Side-chain replacements in a minibinder against bacterial 3-dehydroquinate dehydratase

The binder covers a surface of bacterial 3-dehydroquinate dehydratase formed by two helical segments and the C-terminal tail. Aromatic and aliphatic side chains lie there among lysines, a glutamate and exposed backbone groups. All structures and outcomes described here are computed predictions, with no binding measurements behind them.

Target sequence: MKILVIHGPNLPLLGKVSVATGTRLTLDKLNKTLRREAQVAGVELKIYQFYDEARILKAISRNRNEVSGILICPGALARSAAGLRELLGILKIPVVEVCIEEFPFSVETFEQSVLKDVVVARFMGSGAGPFLMGLNALLKQHYFQNKKNIF

Starting binder, 72 residues: SKKEILEELDEILYEIFEAMVKSLAKIFKKLAGKELTEEEKKEYGDKAFDIAMGIYRKLREEVLAEARRQLQ

Backbone model:
């Protein structure tokens, strides 16, 4: 199983905002944590960070046939990414949207996200938490889509 | 080859995971003592998956680490 991870604008500054809360979580440390958690589950991650929507669209389109799920933190793009919303609505790939609450205004922006109707789950929280919840949700989605009769 | 052995072990480990999910689902169905609604199937299925995945992650880590030590 391969999962596409997309980080939107300002995620490279995670270390700066997380220090203010008494932690030192950088984007690099977050990605290492995600790769470790995926590795122990036998899952491969492909991780991108972009500031502009066009590059996000291209990355998703180019990987659409290789990935079984998308974990996206759109950041500041959440309210304005109409093209991303359209693309995710065209693709049948399960998508989980996440928000790291340490970023200023992120909770309000997440609640006003244009992606709400094209994702299968949405998580908000501190640090790596919402990403780990999103990864698990995609693993469960993939497992049960490929299994018909557990009961 | 060492690579082929590790790939076969990974397949066996995944079979253990699947068996855990199925067995936990049977346990929850037996404990319910009734026909499950679609909502209950989702709830118990999610629970079975979460328990099995927690065990599988640790099992896989330990077995593969031991296998790499033996195949040095």
């Amino acid at each position: 199983m391969k999962i596409l991870v997309i980080h939107g604008p300002n995620l490279p500054l995670l270390g700066k905002v997380s220090v203010a809360t008494g932690t030192r979580l950088t984007l690099d440390k977050l990605n290492k944590t995600l790769r470790r958690e995926a590795q122990v589950a036998g899952v491969e991650l492909k991780i991108y960070q972009f500031y502009d929507e066009a590059r996000i669209l291209k990355a998703i389109s180019r990987n659409r046939n290789e990935v079984s799920g998308i974990l996206i933190c759109p950041g500041a793009l959440a309210r304005s990414a109409a093209g991303l919303r359209e693309l995710l609505g065209i693709l049948k790939i399960p998508v989980v949207e996440v928000c790291i609450e340490e970023f200023p205004f992120s909770v309000e922006t997440f609640e006003q996200s244009v992606l709400k109707d094209v994702v299968v789950a949405r998580f908000m929280g501190s640090g790596a938490g919402p990403f780990l919840m999103g990864l698990n949700a995609l693993l469960k989605q993939h497992y049960f889509q490929n299994k018909k009769n557990i009961f | 080859s060492k690579k082929e052995i590790l790939e076969e072990l990974d397949e066996i480990l995944y079979e253990i995971f699947e068996a855990m999910v199925k067995s936990l689902a049977k346990i929850f169905k037996k404990l319910a003592g009734k026909e499950l609604t679609e909502e209950e199937k989702k709830e118990y299925g999610d629970k079975a998956f979460d328990i099995a995945m927690g065990i599988y992650r640790k099992l896989r880590e330990e077995v593969l680490a031991e296998a790499r030590r033996q195949l040095q």

The binder's first helix meets target Y143, K147, I150 and F151. Its second runs from target F151, past the helix spanning N136 to F144, to the patch from E37 to G42. Each variant is made from and compared with the incumbent, the best design so far.

The first variant, I5L, alters a first-helix residue with no lasting target contact. Predicted binding is about the same, and the starting design stays. Leucine is also out of contact, which probably explains the indifference.

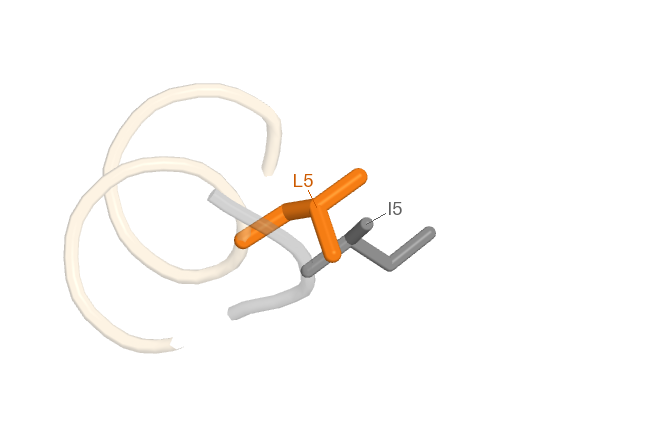
I5L has no target residue near enough to draw; close-ups show old side chains in gray, new ones in orange and target residues in blue. Only one of the repeated predictions is pictured each time, with dashes for its possible hydrogen bonds; the text goes by what most predictions agree on, which may be fewer bonds.

F49Q replaces a second-helix ring that rests against target L139, K140, Y143 and F144. It is predicted to bind far worse. No reliable binding arrangement emerges, suggesting that a polar amide cannot stand in for a ring on this largely nonpolar surface.

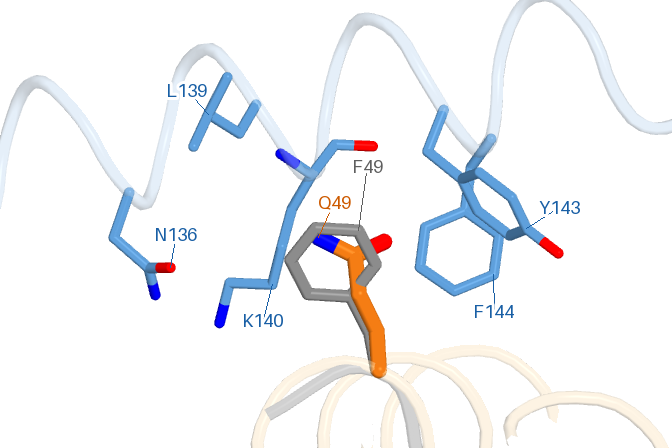
F49Q, overlaid on the incumbent's pose, with target N136, L139, K140, Y143 and F144.

Y56F removes the hydroxyl from a second-helix tyrosine lying against target A41. The replacement is predicted to be harmless but is not kept. Phenylalanine only grazes target V40, and the hydroxyl appears dispensable.

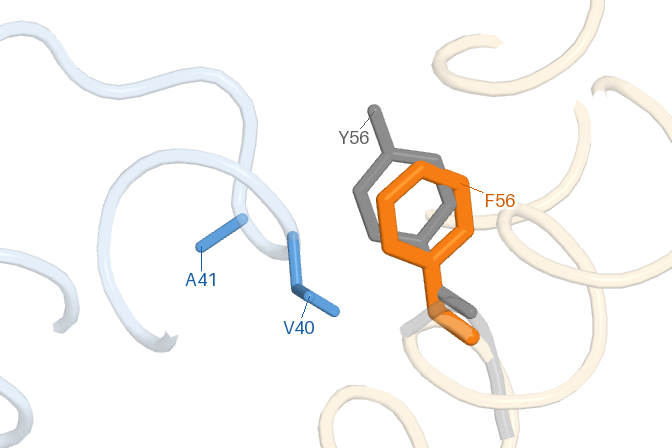
Y56F beside target V40 and A41.

R60Q replaces a second-helix arginine that hydrogen-bonds to the backbone of target Q39. The modelled interaction is essentially unchanged, and arginine stays. Glutamine lies against target V40 and bonds to its backbone instead, so a neutral donor seems sufficient.

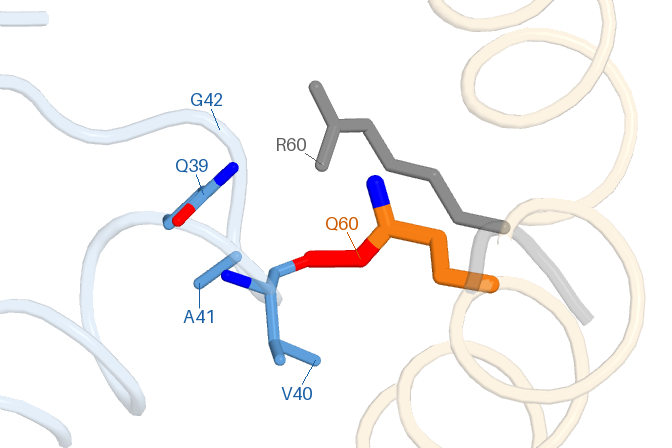
R60Q with target Q39, V40, A41 and G42.

F49W+E61V enlarges the ring facing target L139, K140, Y143 and F144 and replaces a second-helix glutamate that has no stable contact. The variant is predicted to bind better and becomes the incumbent. W49 keeps the old contacts and reaches target N136, while V61 meets target V40. The hydrogen bond to N136 passes from binder D50 to R57. Greater nonpolar burial is a plausible cause, although neither replacement is tested alone.

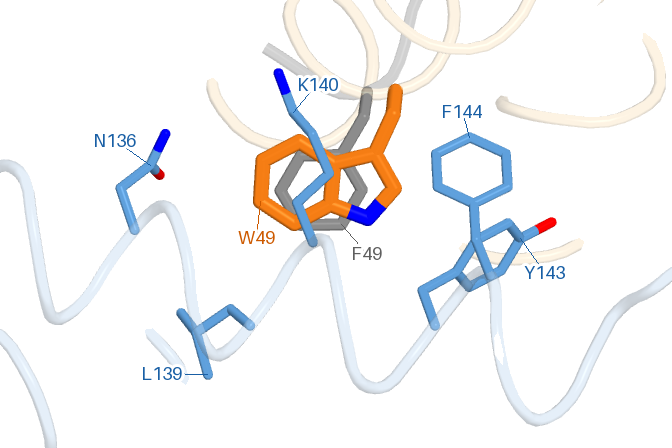
F49W among target N136, L139, K140, Y143 and F144.

V21G+R57K changes a first-helix valine touching target Y143 and a second-helix arginine that contacts target V40 and A41 and bonds to N136. The pair is expected to be a much weaker binder and is dropped. The binder cannot be placed reliably. Glycine both removes packing surface and tends to destabilize helices, but this variant alone cannot assign the loss.

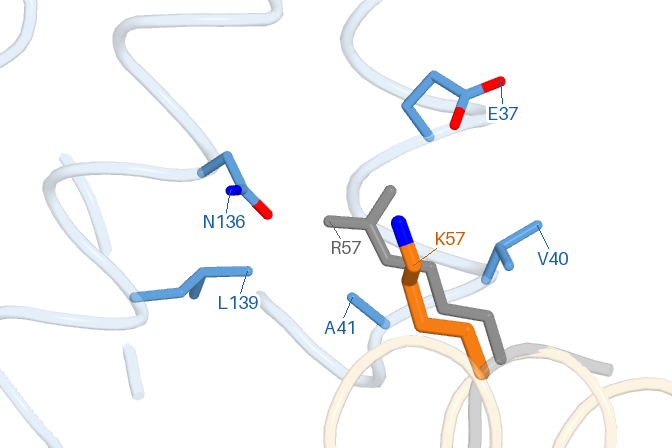
R57K from the paired variant, overlaid on the incumbent's pose, near target E37, V40, A41 and N136.

R57K alone changes the same arginine beside target V40, A41 and N136, leaving binder V21 intact. It is predicted to strengthen binding and is carried forward. Lysine stays against V40 and A41 without the N136 bond, so these contacts do not readily explain the gain. The result does point to V21G as the cause of the preceding loss.

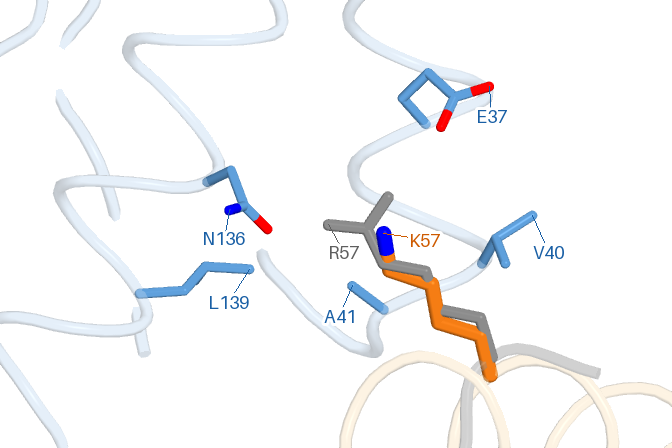
R57K near target E37, V40, A41, N136 and L139.

D46S shortens a second-helix residue resting against target K140. Predicted binding holds level, and aspartate remains. Serine hydrogen-bonds to the same lysine, apparently an even trade.

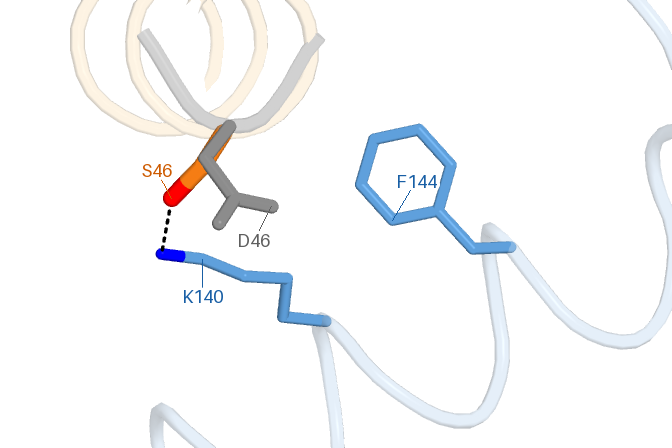
D46S with target K140 and F144.

D50L replaces the second-helix aspartate that forms a salt bridge with target K140. It is predicted to be harmless and is not adopted. Leucine makes no persistent contact, but binder D46 takes over the bridge, which may compensate. Binder K29 also reaches target F151, while binder K42 brings a like charge near K140.

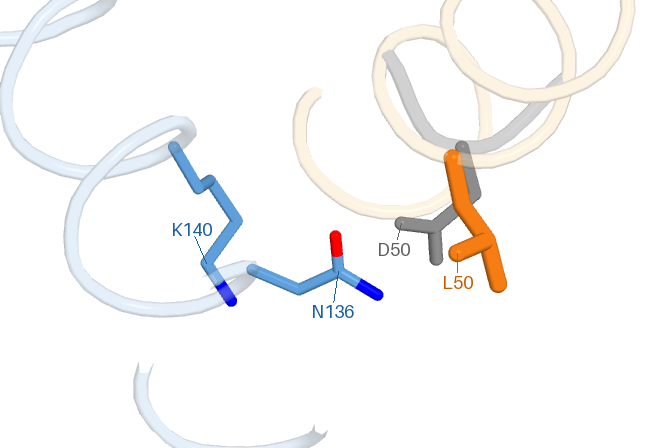
D50L with target N136 and K140.

K41F+K57W puts aromatic rings in place of two second-helix lysines, the first against target F151 and the second against target V40 and A41. The modelled interaction gets much weaker, and both lysines stay. F41 still meets F151, but W57 has no stable partner. Binder F17 leaves target Y143, binder R60 leaves target Q39 and G42, and binder Y14 now meets V40 and A41. The bulky tryptophan may force this rearrangement, though its effect is not isolated.

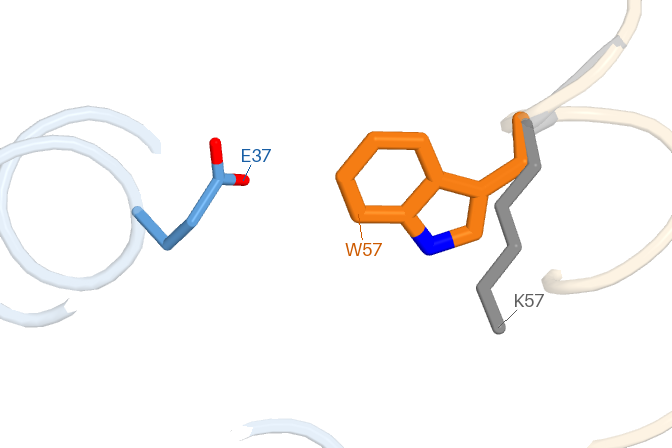
K57W near target E37, with the incumbent overlaid on the new pose.

Y56V replaces the tyrosine, which now only brushes target A41. The variant is predicted to bind far worse and is set aside. Valine contacts target V40, but binder K57 loses A41 and R60 loses Q39 and G42, while binder Y14 and E18 gain contacts in a shifted pose. Since phenylalanine was tolerated earlier, a ring here may support the binding geometry in a way that a short, branched side chain cannot.

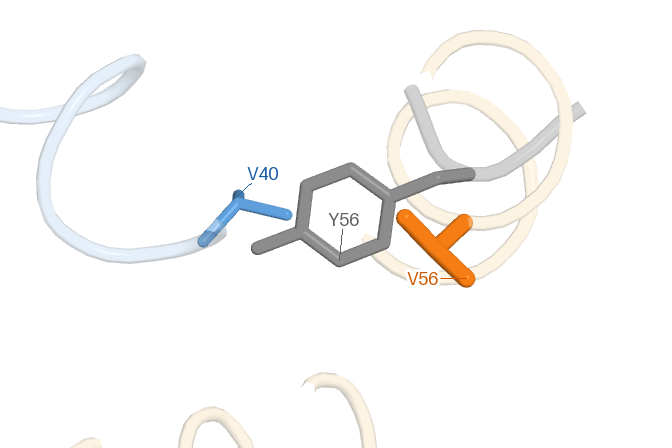
Y56V near target V40, with the incumbent overlaid on the new pose.

R60Y replaces the arginine that bonds to the target Q39 backbone and lies along A41 and G42. It is predicted to weaken binding, so arginine is retained. Tyrosine settles against target V40, which gains contact with binder Y56 and loses V61, and binder K57 trades A41 for a bond to N136. Given the tolerance for glutamine, this site seems to suit a flexible donor that can reach the target backbone.

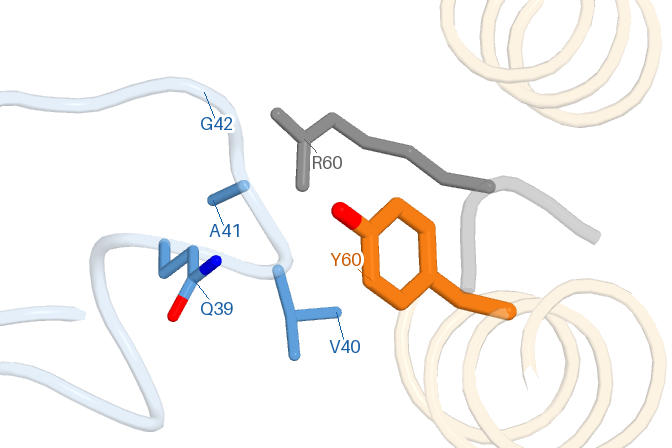
R60Y with target Q39, V40, A41 and G42.

V21W+G45W enlarges the valine against target Y143 and a second-helix glycine in faint contact with target F144, I150 and F151. The pair is predicted to be very harmful and is discarded. No dependable pose results. Crowding is a likely reason, but either tryptophan or both could be responsible.

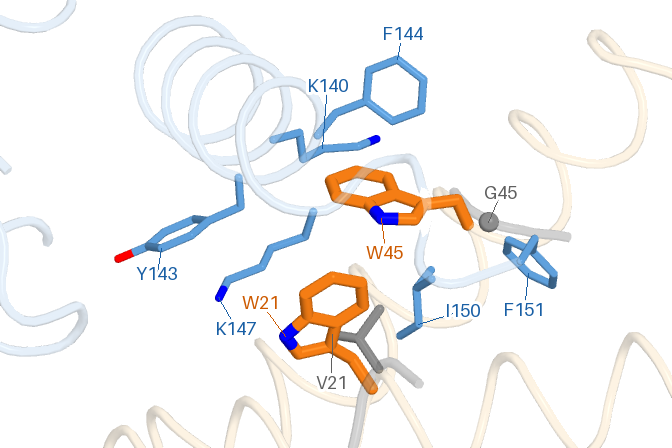
V21W+G45W among target K140, Y143, F144, K147, I150 and F151.

E18D shortens a first-helix glutamate that lies against target K147 and forms a salt bridge with it. The variant is expected to be a stronger binder and becomes the incumbent. Aspartate instead touches target Y143 and hydrogen-bonds to it. The shorter, less flexible side chain probably holds its carboxylate at a good distance from the tyrosine, outweighing the lost bridge.

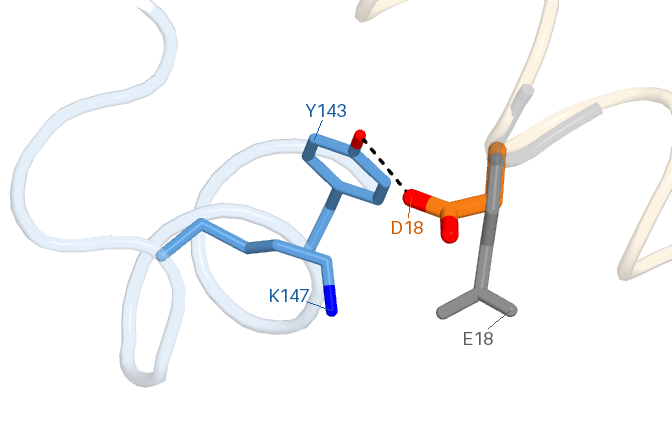
E18D with target Y143 and K147.

K41Y replaces the lysine alongside target F151. Predicted binding changes little, and the incumbent stands. Tyrosine keeps that contact while binder loop residue L36 loses it, so the ring may merely substitute for existing packing.

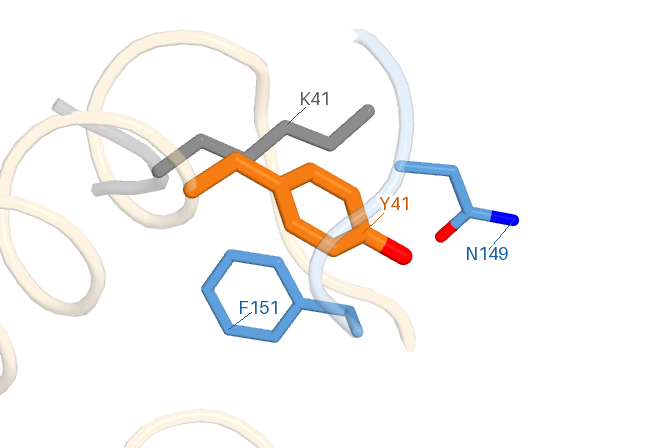
K41Y with target N149 and F151.

G45L adds a side chain where glycine skims target F144, I150 and F151. It is predicted to be harmless but is not taken forward. Leucine makes fuller contact with these residues, perhaps offset by binder A25 losing I150. Position 45 evidently has room for a medium-sized side chain.

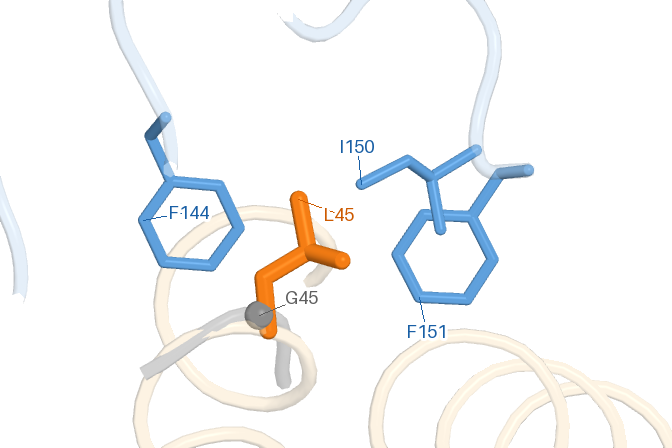
G45L facing target F144, I150 and F151.

A25F enlarges a first-helix alanine that meets target I150 and F151. The modelled interaction is about as strong as before, and alanine stays. Phenylalanine touches only F151, which loses binder L36 and Y44. Again, added bulk seems only to redistribute packing around the tail.

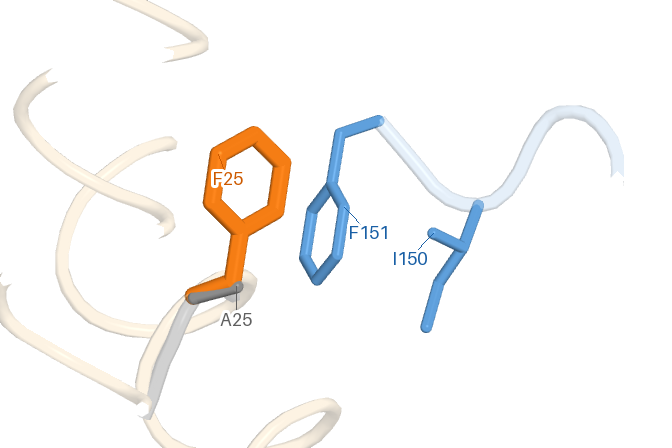
A25F facing target I150 and F151.

Y14Q+K22E changes two first-helix residues, a tyrosine in marginal contact with target Y143 and a lysine near the like charge of target K147. The variant is predicted to bind worse and is not kept. E22 forms a salt bridge with K147, but Q14 has no lasting contact and binder D18 loses its hold on Y143. That loss may outweigh the improved charge pairing, although the two replacements cannot be separated.

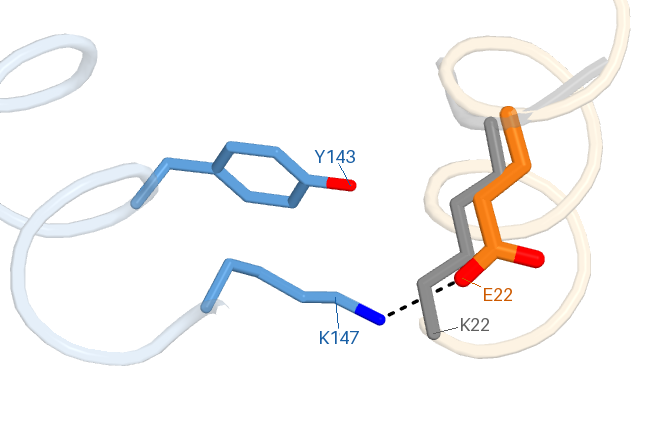
K22E with target Y143 and K147.

The best design overall carries E18D+F49W+R57K+E61V. It is predicted to bind far better than the start, with a confidently modelled interface.

Final binder: SKKEILEELDEILYEIFDAMVKSLAKIFKKLAGKELTEEEKKEYGDKAWDIAMGIYKKLRVEVLAEARRQLQ

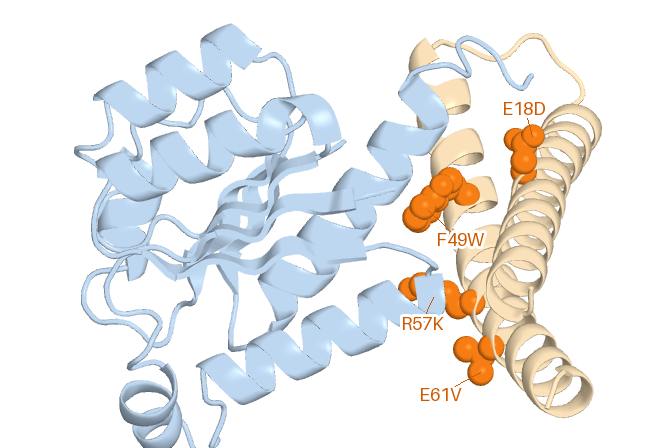
The final complex, with the target in pale blue, the binder in pale orange and side chains that differ from the start as orange spheres.

The predictions favor a large aromatic residue at binder position 49, seated against target N136, L139, K140, Y143 and F144. They also favor surrounding target Y143 with nonpolar F17 and V21 and a short hydrogen-bond acceptor, D18. On the neighboring patch, the preferred design has lysine at 57, lying against target V40 and A41 and forming a salt bridge with E37 in the final model. It also has an aromatic ring at 56, a flexible donor to the target backbone at 60, and valine against V40 at 61, which was introduced only together with W49.

Binder A25, K29, L36, K41 and Y44 cover the target tail around F151, where extra bulk brings no predicted gain, and either acid near target K140 can be replaced singly. The predictions argue against glutamine at 49, glycine at 21, valine at 56 and tyrosine at 60. They also disfavor the bulky pairs V21W+G45W and K41F+K57W, and Y14Q+K22E, which gains a salt bridge but gives up contact with target Y143.